# A nanobody against D,D-heptose 1,7-bisphosphate phosphatase

D,D-heptose 1,7-bisphosphate phosphatase is a bacterial enzyme that helps make heptose sugars for the cell envelope. The binder is a nanobody, a single antibody domain of 120 residues, with three binding loops, CDR1 to CDR3. Both chains are numbered sequentially, without an antibody numbering scheme.

Target sequence: MVVAKKAVFLDRDGVLNVEAGYIHNVEDLQLIPNVAKAVKKINDSGFFCCLVSNQSGPARGYYPDSHVKALHQRLEHLLWQEAQAKLDALYYCPYLSPQAGGVNPEFTYWGTWRKPNTGMLVAAAWEHNLDLKGSFMVGDKATDVDLAHNAGLTGILVTTGYGTKVMGGQYQHKTHPDYIASDLSEAVDWILQC

Starting nanobody: QVQLQESGGGLVQAGGSLRLSCAASGSIFSFYNEGWYRQAPGKQRELVAAIIGLDSLVYANSVKGRFTISRDNAANTVYLQMNSLKPEDTAVYYCNVFYKEDDYLDIEYWGQGTQVTVSS

The site on the target consists largely of loops. Tyr22, His24 and Tyr62 offer aromatic surfaces, while Asp13, Glu19, Arg60, Arg114 and Lys141 supply charges.

All structures and outcomes here are computed, not measured: changes in binding reflect how a structure prediction model scores each variant's interface. Every step mutates the incumbent, the best design up to that point.

## Step 1: Glu108→Arg

Glu108, in the nanobody's CDR3, forms a salt bridge with the target's Arg60. With arginine in its place, predicted binding is much weaker, and the starting design remains the incumbent. The variant has no reliable modelled pose, but reversing the charge plausibly turns attraction to Arg60 into repulsion.

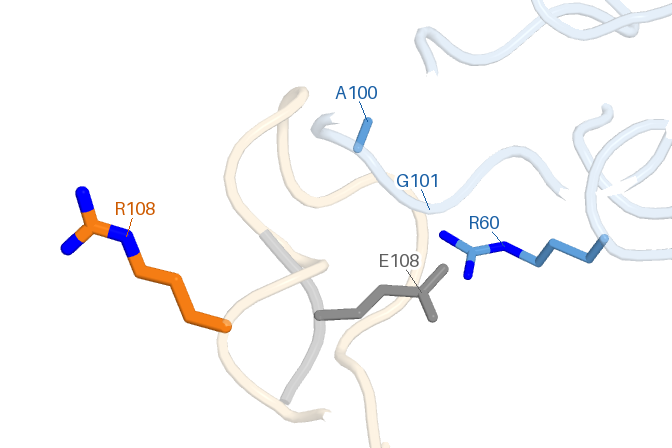
Glu108→Arg overlaid on the earlier pose near Arg60, Ala100 and Gly101, with the old side chain gray, the new one orange and target residues blue. Only one of the repeated predictions is pictured each time, with dashes for its possible hydrogen bonds; a bond that most other predictions lack is treated as absent in the text.

## Step 2: Phe31→Lys

In CDR1, Phe31 rests against the target's Tyr162 and Lys165. The lysine variant is predicted to bind more weakly and is set aside. Its placement is uncertain, though trading an aromatic ring for a positive charge beside Lys165 is a likely cost.

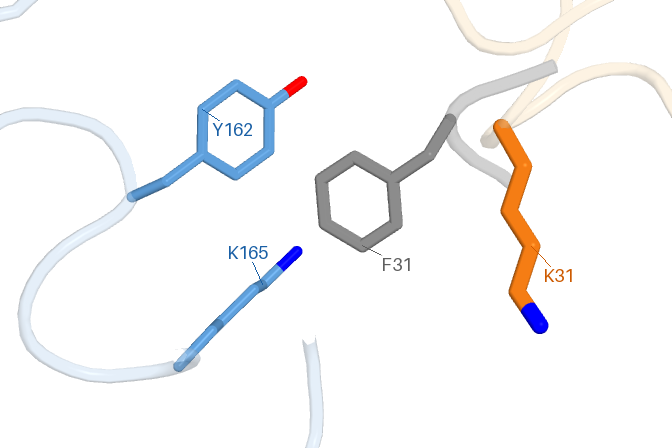
Phe31→Lys with the target's Tyr162 and Lys165.

## Step 3: Glu101→Ile

Glu101 of CDR3 touches the target's Lys141 and lies close to the like charge of Asp13. The predicted effect of isoleucine is strongly negative, so glutamate stays. No trustworthy pose emerges. A branched hydrocarbon probably suits these polar surroundings poorly, even though it removes a possible repulsion.

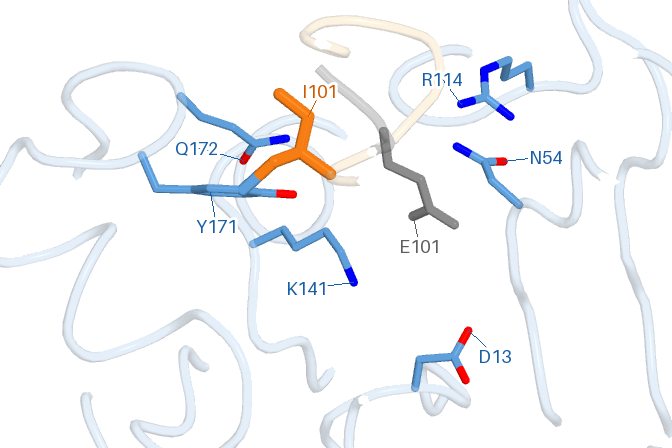
Glu101→Ile among target residues including Asp13, Asn54, Arg114 and Lys141.

## Step 4: Phe98→Tyr

The ring of Phe98, in CDR3, lies against the target's Tyr22, Arg60 and Tyr62. Tyrosine is far inferior by the score and is rejected. The model cannot place this variant with confidence. Since the mutation adds only a hydroxyl, there may be little room at the tip of the ring.

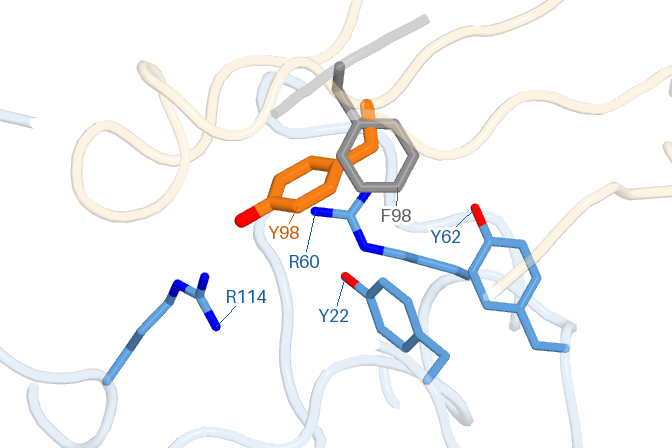
Phe98→Tyr with the target's Tyr22, Arg60, Tyr62 and Arg114.

## Step 5: Lys100→Arg

Lys100 of CDR3 forms salt bridges with the target's Asp13 and Glu19, hydrogen-bonds to the Gly21 backbone and touches Tyr22. The arginine variant is predicted to bind far more weakly, leaving the incumbent unchanged. No dependable pose is available to explain this. The charge is conserved, so arginine's larger, flat end group is the likelier difficulty.

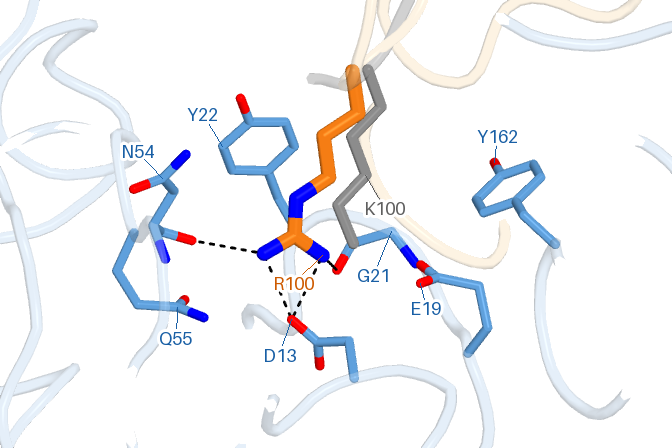
Lys100→Arg near target residues including Asp13, Glu19, Gly21 and Tyr22.

## Step 6: Phe98→His

Histidine now replaces the nanobody's Phe98, whose neighbors on the target are Tyr22, Arg60 and Tyr62. Predicted binding is stronger, and this variant becomes the incumbent.

His98 keeps all three contacts and adds hydrogen bonds to Arg60 and Tyr62. The nanobody's Glu101 also gains contact with the target's Tyr22 and hydrogen bonds to its Ser56. A compact ring with its own polar atoms appears to fit where the longer tyrosine does not.

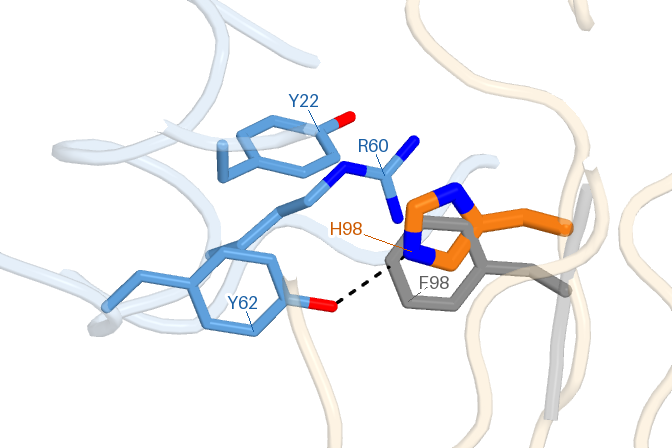
Phe98→His with the target's Tyr22, Arg60 and Tyr62.

## Step 7: Leu105→Asp

Leu105 of CDR3 leans on the target's His173. Aspartate leaves predicted binding essentially unchanged, and leucine is retained. Asp105 finds no lasting partner, and the nanobody's Tyr104 loses touch with the target's Thr143. Both lost contacts seem to contribute little.

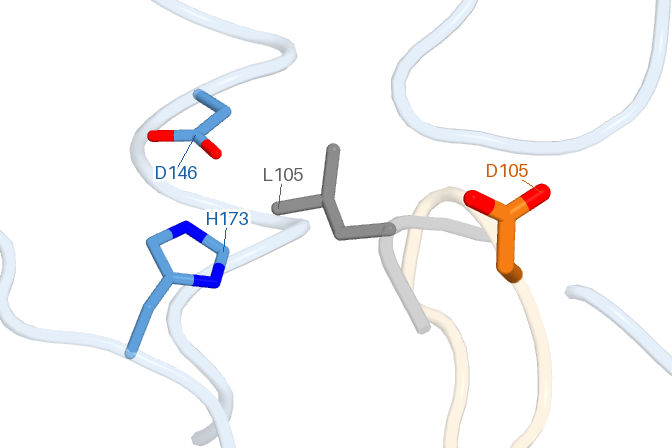
Leu105→Asp with the target's Asp146 and His173.

## Step 8: Val58→Ile

In the incumbent, Val58 of CDR2 touches the target's Tyr62. The isoleucine variant is predicted to bind more tightly and takes over, carrying His98 with it.

Ile58 reaches both His24 and Tyr62, suggesting that the extra carbon covers these rings more fully. The pose also shifts: the nanobody's Glu101 gains a salt bridge to Lys141, while His98 loses its hydrogen bond to Arg60 and Lys100 its salt bridge to Asp13. The benefit may therefore not be purely local.

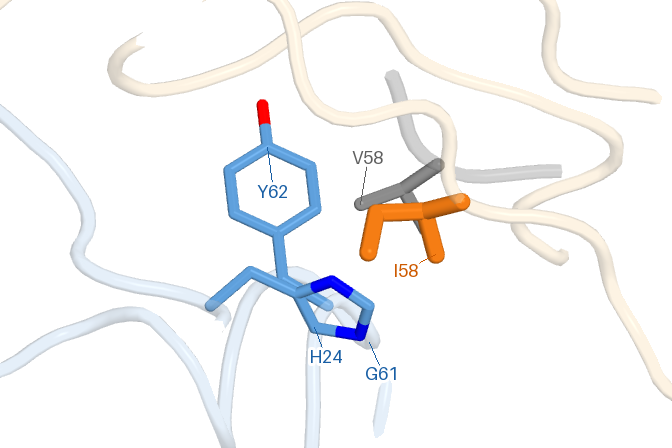
Val58→Ile with the target's His24, Gly61 and Tyr62.

## Step 9: Asp103→Glu

Asp103 of CDR3 hydrogen-bonds to the target's Asn54 and touches Lys141 and Thr143, near the like charges of Asp11 and Asp144. Glutamate is inferior by the score and is not adopted.

Glu103 pairs with the target's Arg114 instead, and the nanobody's Glu101 loses its contacts with Lys141 and Tyr162. The longer side chain may not fit aspartate's niche, and the new salt bridge apparently does not compensate.

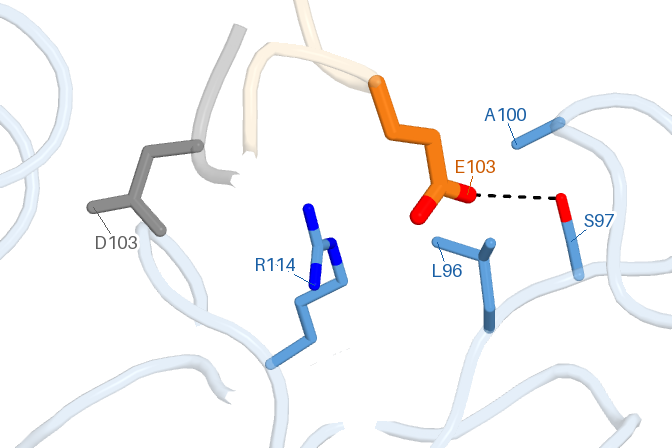
Asp103→Glu near the target's Leu96, Ser97, Ala100 and Arg114, with the old binder overlaid on the new pose.

## Step 10: Ser56→Ala

The nanobody's Ser56, in CDR2, sits against the target's His24. For alanine the predicted effect is negative, so serine stays. Ala56 still touches His24, but the pose moves and the nanobody's Ile58 leaves Tyr62. The hydroxyl may help shape CDR2, although the contacts show no direct role for it.

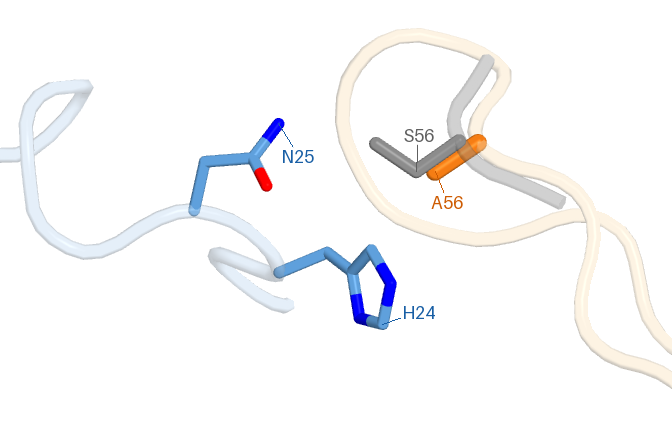
Ser56→Ala with the target's His24 and Asn25.

## Step 11: Tyr104→His

Tyr104 of CDR3 lies along the target's Tyr171 and Gln172, hydrogen-bonding to the backbone of the latter. The histidine variant is about level by the score, and the incumbent stands. His104 makes no persistent target contact. Either the tyrosine matters little, or gains elsewhere, such as the restored bond from His98 to the target's Arg60, offset its loss.

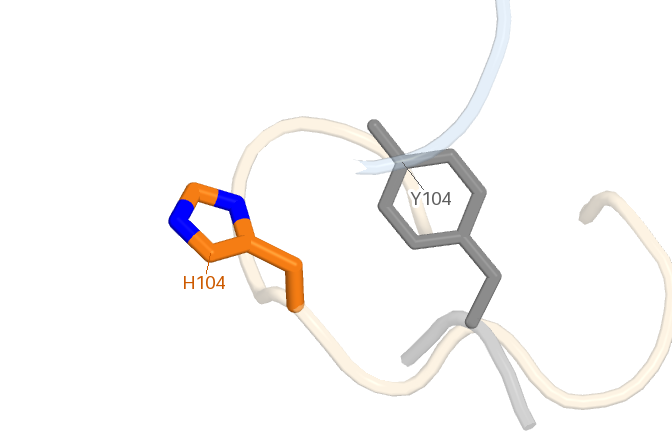
Tyr104→His, with the old binder overlaid on the new pose and no target residue near enough to draw.

## Step 12: Leu54→Met

In CDR2, Leu54 contacts the target's Ala20 and Asp28. Predicted binding is weaker with methionine, and the mutation is dropped. Met54 settles against neither residue, and the pose shifts. Leucine's branched shape probably holds this surface more steadily than a flexible, unbranched chain.

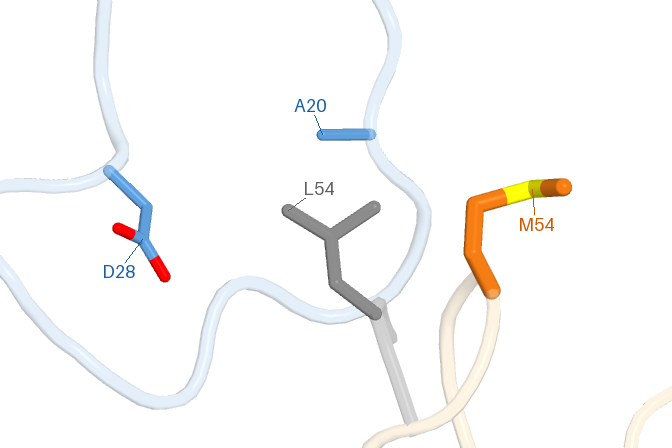
Leu54→Met with the target's Ala20 and Asp28.

## Step 13: Lys100→Asn

In the current pose, the nanobody's Lys100 only grazes the target's Gly21, Tyr22 and Tyr162. Asparagine proves superior by the score and joins His98 and Ile58 in a new incumbent.

Asn100 sits against Gly21 and hydrogen-bonds to Tyr162. The nanobody's Gly53 regains a backbone hydrogen bond with Tyr22, and His98 its bond to Arg60, while Glu101 gives up Lys141 and gains a hydrogen bond to Tyr22. Together with the arginine result, this suggests that a short polar side chain matters more here than positive charge.

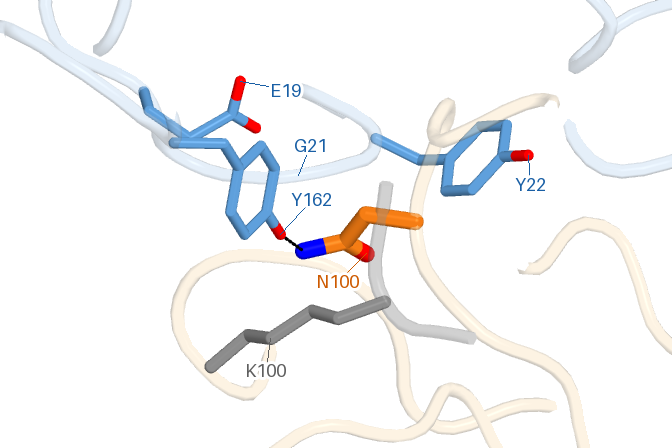
Lys100→Asn with the target's Glu19, Gly21, Tyr22 and Tyr162.

## Step 14: Ile58→Asn

Ile58 of CDR2 covers the target's His24 and Tyr62. With asparagine, the nanobody is predicted to bind much more weakly, so isoleucine remains.

Asn58 hydrogen-bonds to the Tyr62 backbone but no longer packs against either ring. The nanobody's Ala50, Gly53 and Leu54 lose contacts too. Isoleucine, valine and asparagine thus rank in order of hydrophobicity, implying that nonpolar coverage is what counts.

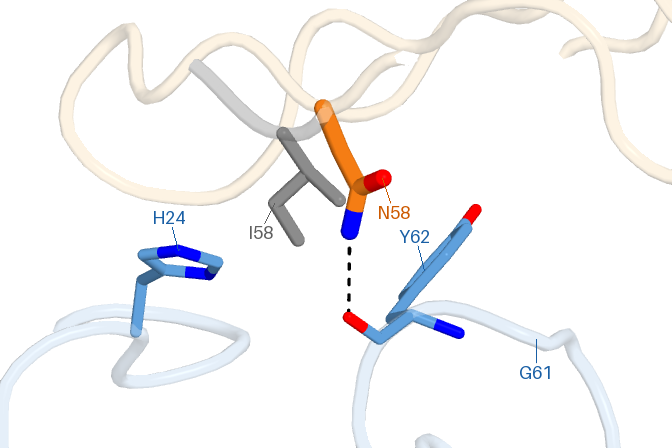
Ile58→Asn with the target's His24, Gly61 and Tyr62.

## Step 15: His98→Gln

The nanobody's His98 touches the target's Tyr22, Arg60 and Tyr62, and hydrogen-bonds to the last two. The predicted effect of glutamine is sharply negative, and histidine is kept. The pose is unresolved. Glutamine can also form hydrogen bonds, so the missing ring is the probable cause.

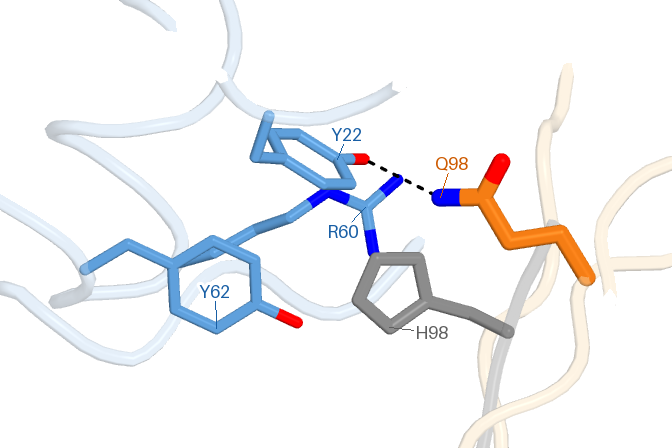
His98→Gln with the target's Tyr22, Arg60 and Tyr62.

## Step 16: Ile52→Leu

Ile52 of CDR2 meets both Tyr22 and Tyr62 of the target. Its isomer leucine is inferior by the score and is passed over. Leu52 retains only Tyr62, while the nanobody's Gly53 loses its backbone hydrogen bond and Leu54 leaves Ala20 and Asp28. Branching close to the backbone seems to help position this stretch of the loop.

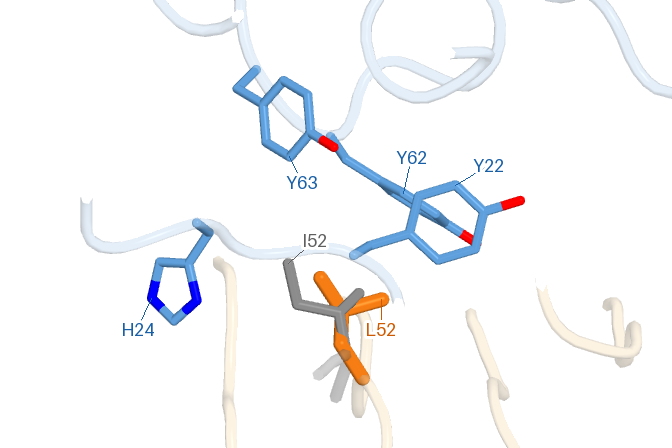
Ile52→Leu with the target's Tyr22, His24, Tyr62 and Tyr63.

## Step 17: Gly53→Tyr

Gly53 of CDR2 forms a backbone-to-backbone hydrogen bond with the target's Tyr22. Tyrosine makes predicted binding weaker, and the incumbent holds.

Tyr53 touches the target's Ala20 and Gly21, but the backbone bond disappears, as do the contacts of the nanobody's Leu54 with Asp28, His98's hydrogen bond to Arg60 and Asn100's packing on Gly21. A bulky side chain likely prevents the close approach that glycine allows.

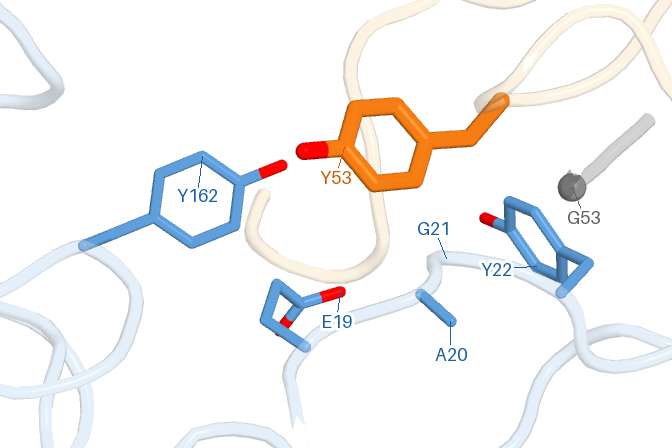
Gly53→Tyr near target residues including Ala20, Gly21 and Tyr22.

## The resulting design

The best design is the incumbent from step 13, carrying Val58→Ile/Phe98→His/Lys100→Asn. It is far superior to the starting nanobody by the score, although its modelled interface is only moderately confident.

Final nanobody: QVQLQESGGGLVQAGGSLRLSCAASGSIFSFYNEGWYRQAPGKQRELVAAIIGLDSLIYANSVKGRFTISRDNAANTVYLQMNSLKPEDTAVYYCNVHYNEDDYLDIEYWGQGTQVTVSS

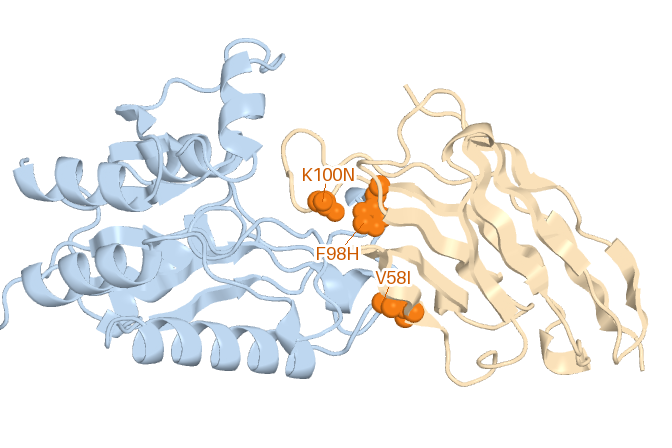
The final complex, with the target pale blue, the nanobody pale orange and side chains that differ from the start as orange spheres.

## What the predictions favor

The modelled interface centers on the target's Tyr22, His24, Arg60 and Tyr62. Against these, the predictions favor a small polar ring, histidine, at nanobody position 98, and branched hydrophobic isoleucines at 52 and 58. The neighboring Gly53, Leu54 and Ser56 are best left in place, with glycine allowing a backbone bond to Tyr22.

In CDR3, the favored pattern is a short neutral amide at 100, facing the target's Gly21 and Tyr162, and acidic residues at 101 and 108, which pair with Arg114 and Arg60 in the final model. Aspartate is preferred to glutamate at 103 and phenylalanine to lysine at 31, though neither position makes a steady final contact. Positions 104 and 105 tolerate the mutations tried.

The predictions argue against positive charge at 108, a hydrocarbon at 101, a polar residue at 58, a longer ring or no ring at 98, and bulk at 53 or 100. Even conservative mutations can be costly here, and a new hydrogen bond or salt bridge need not repay lost packing.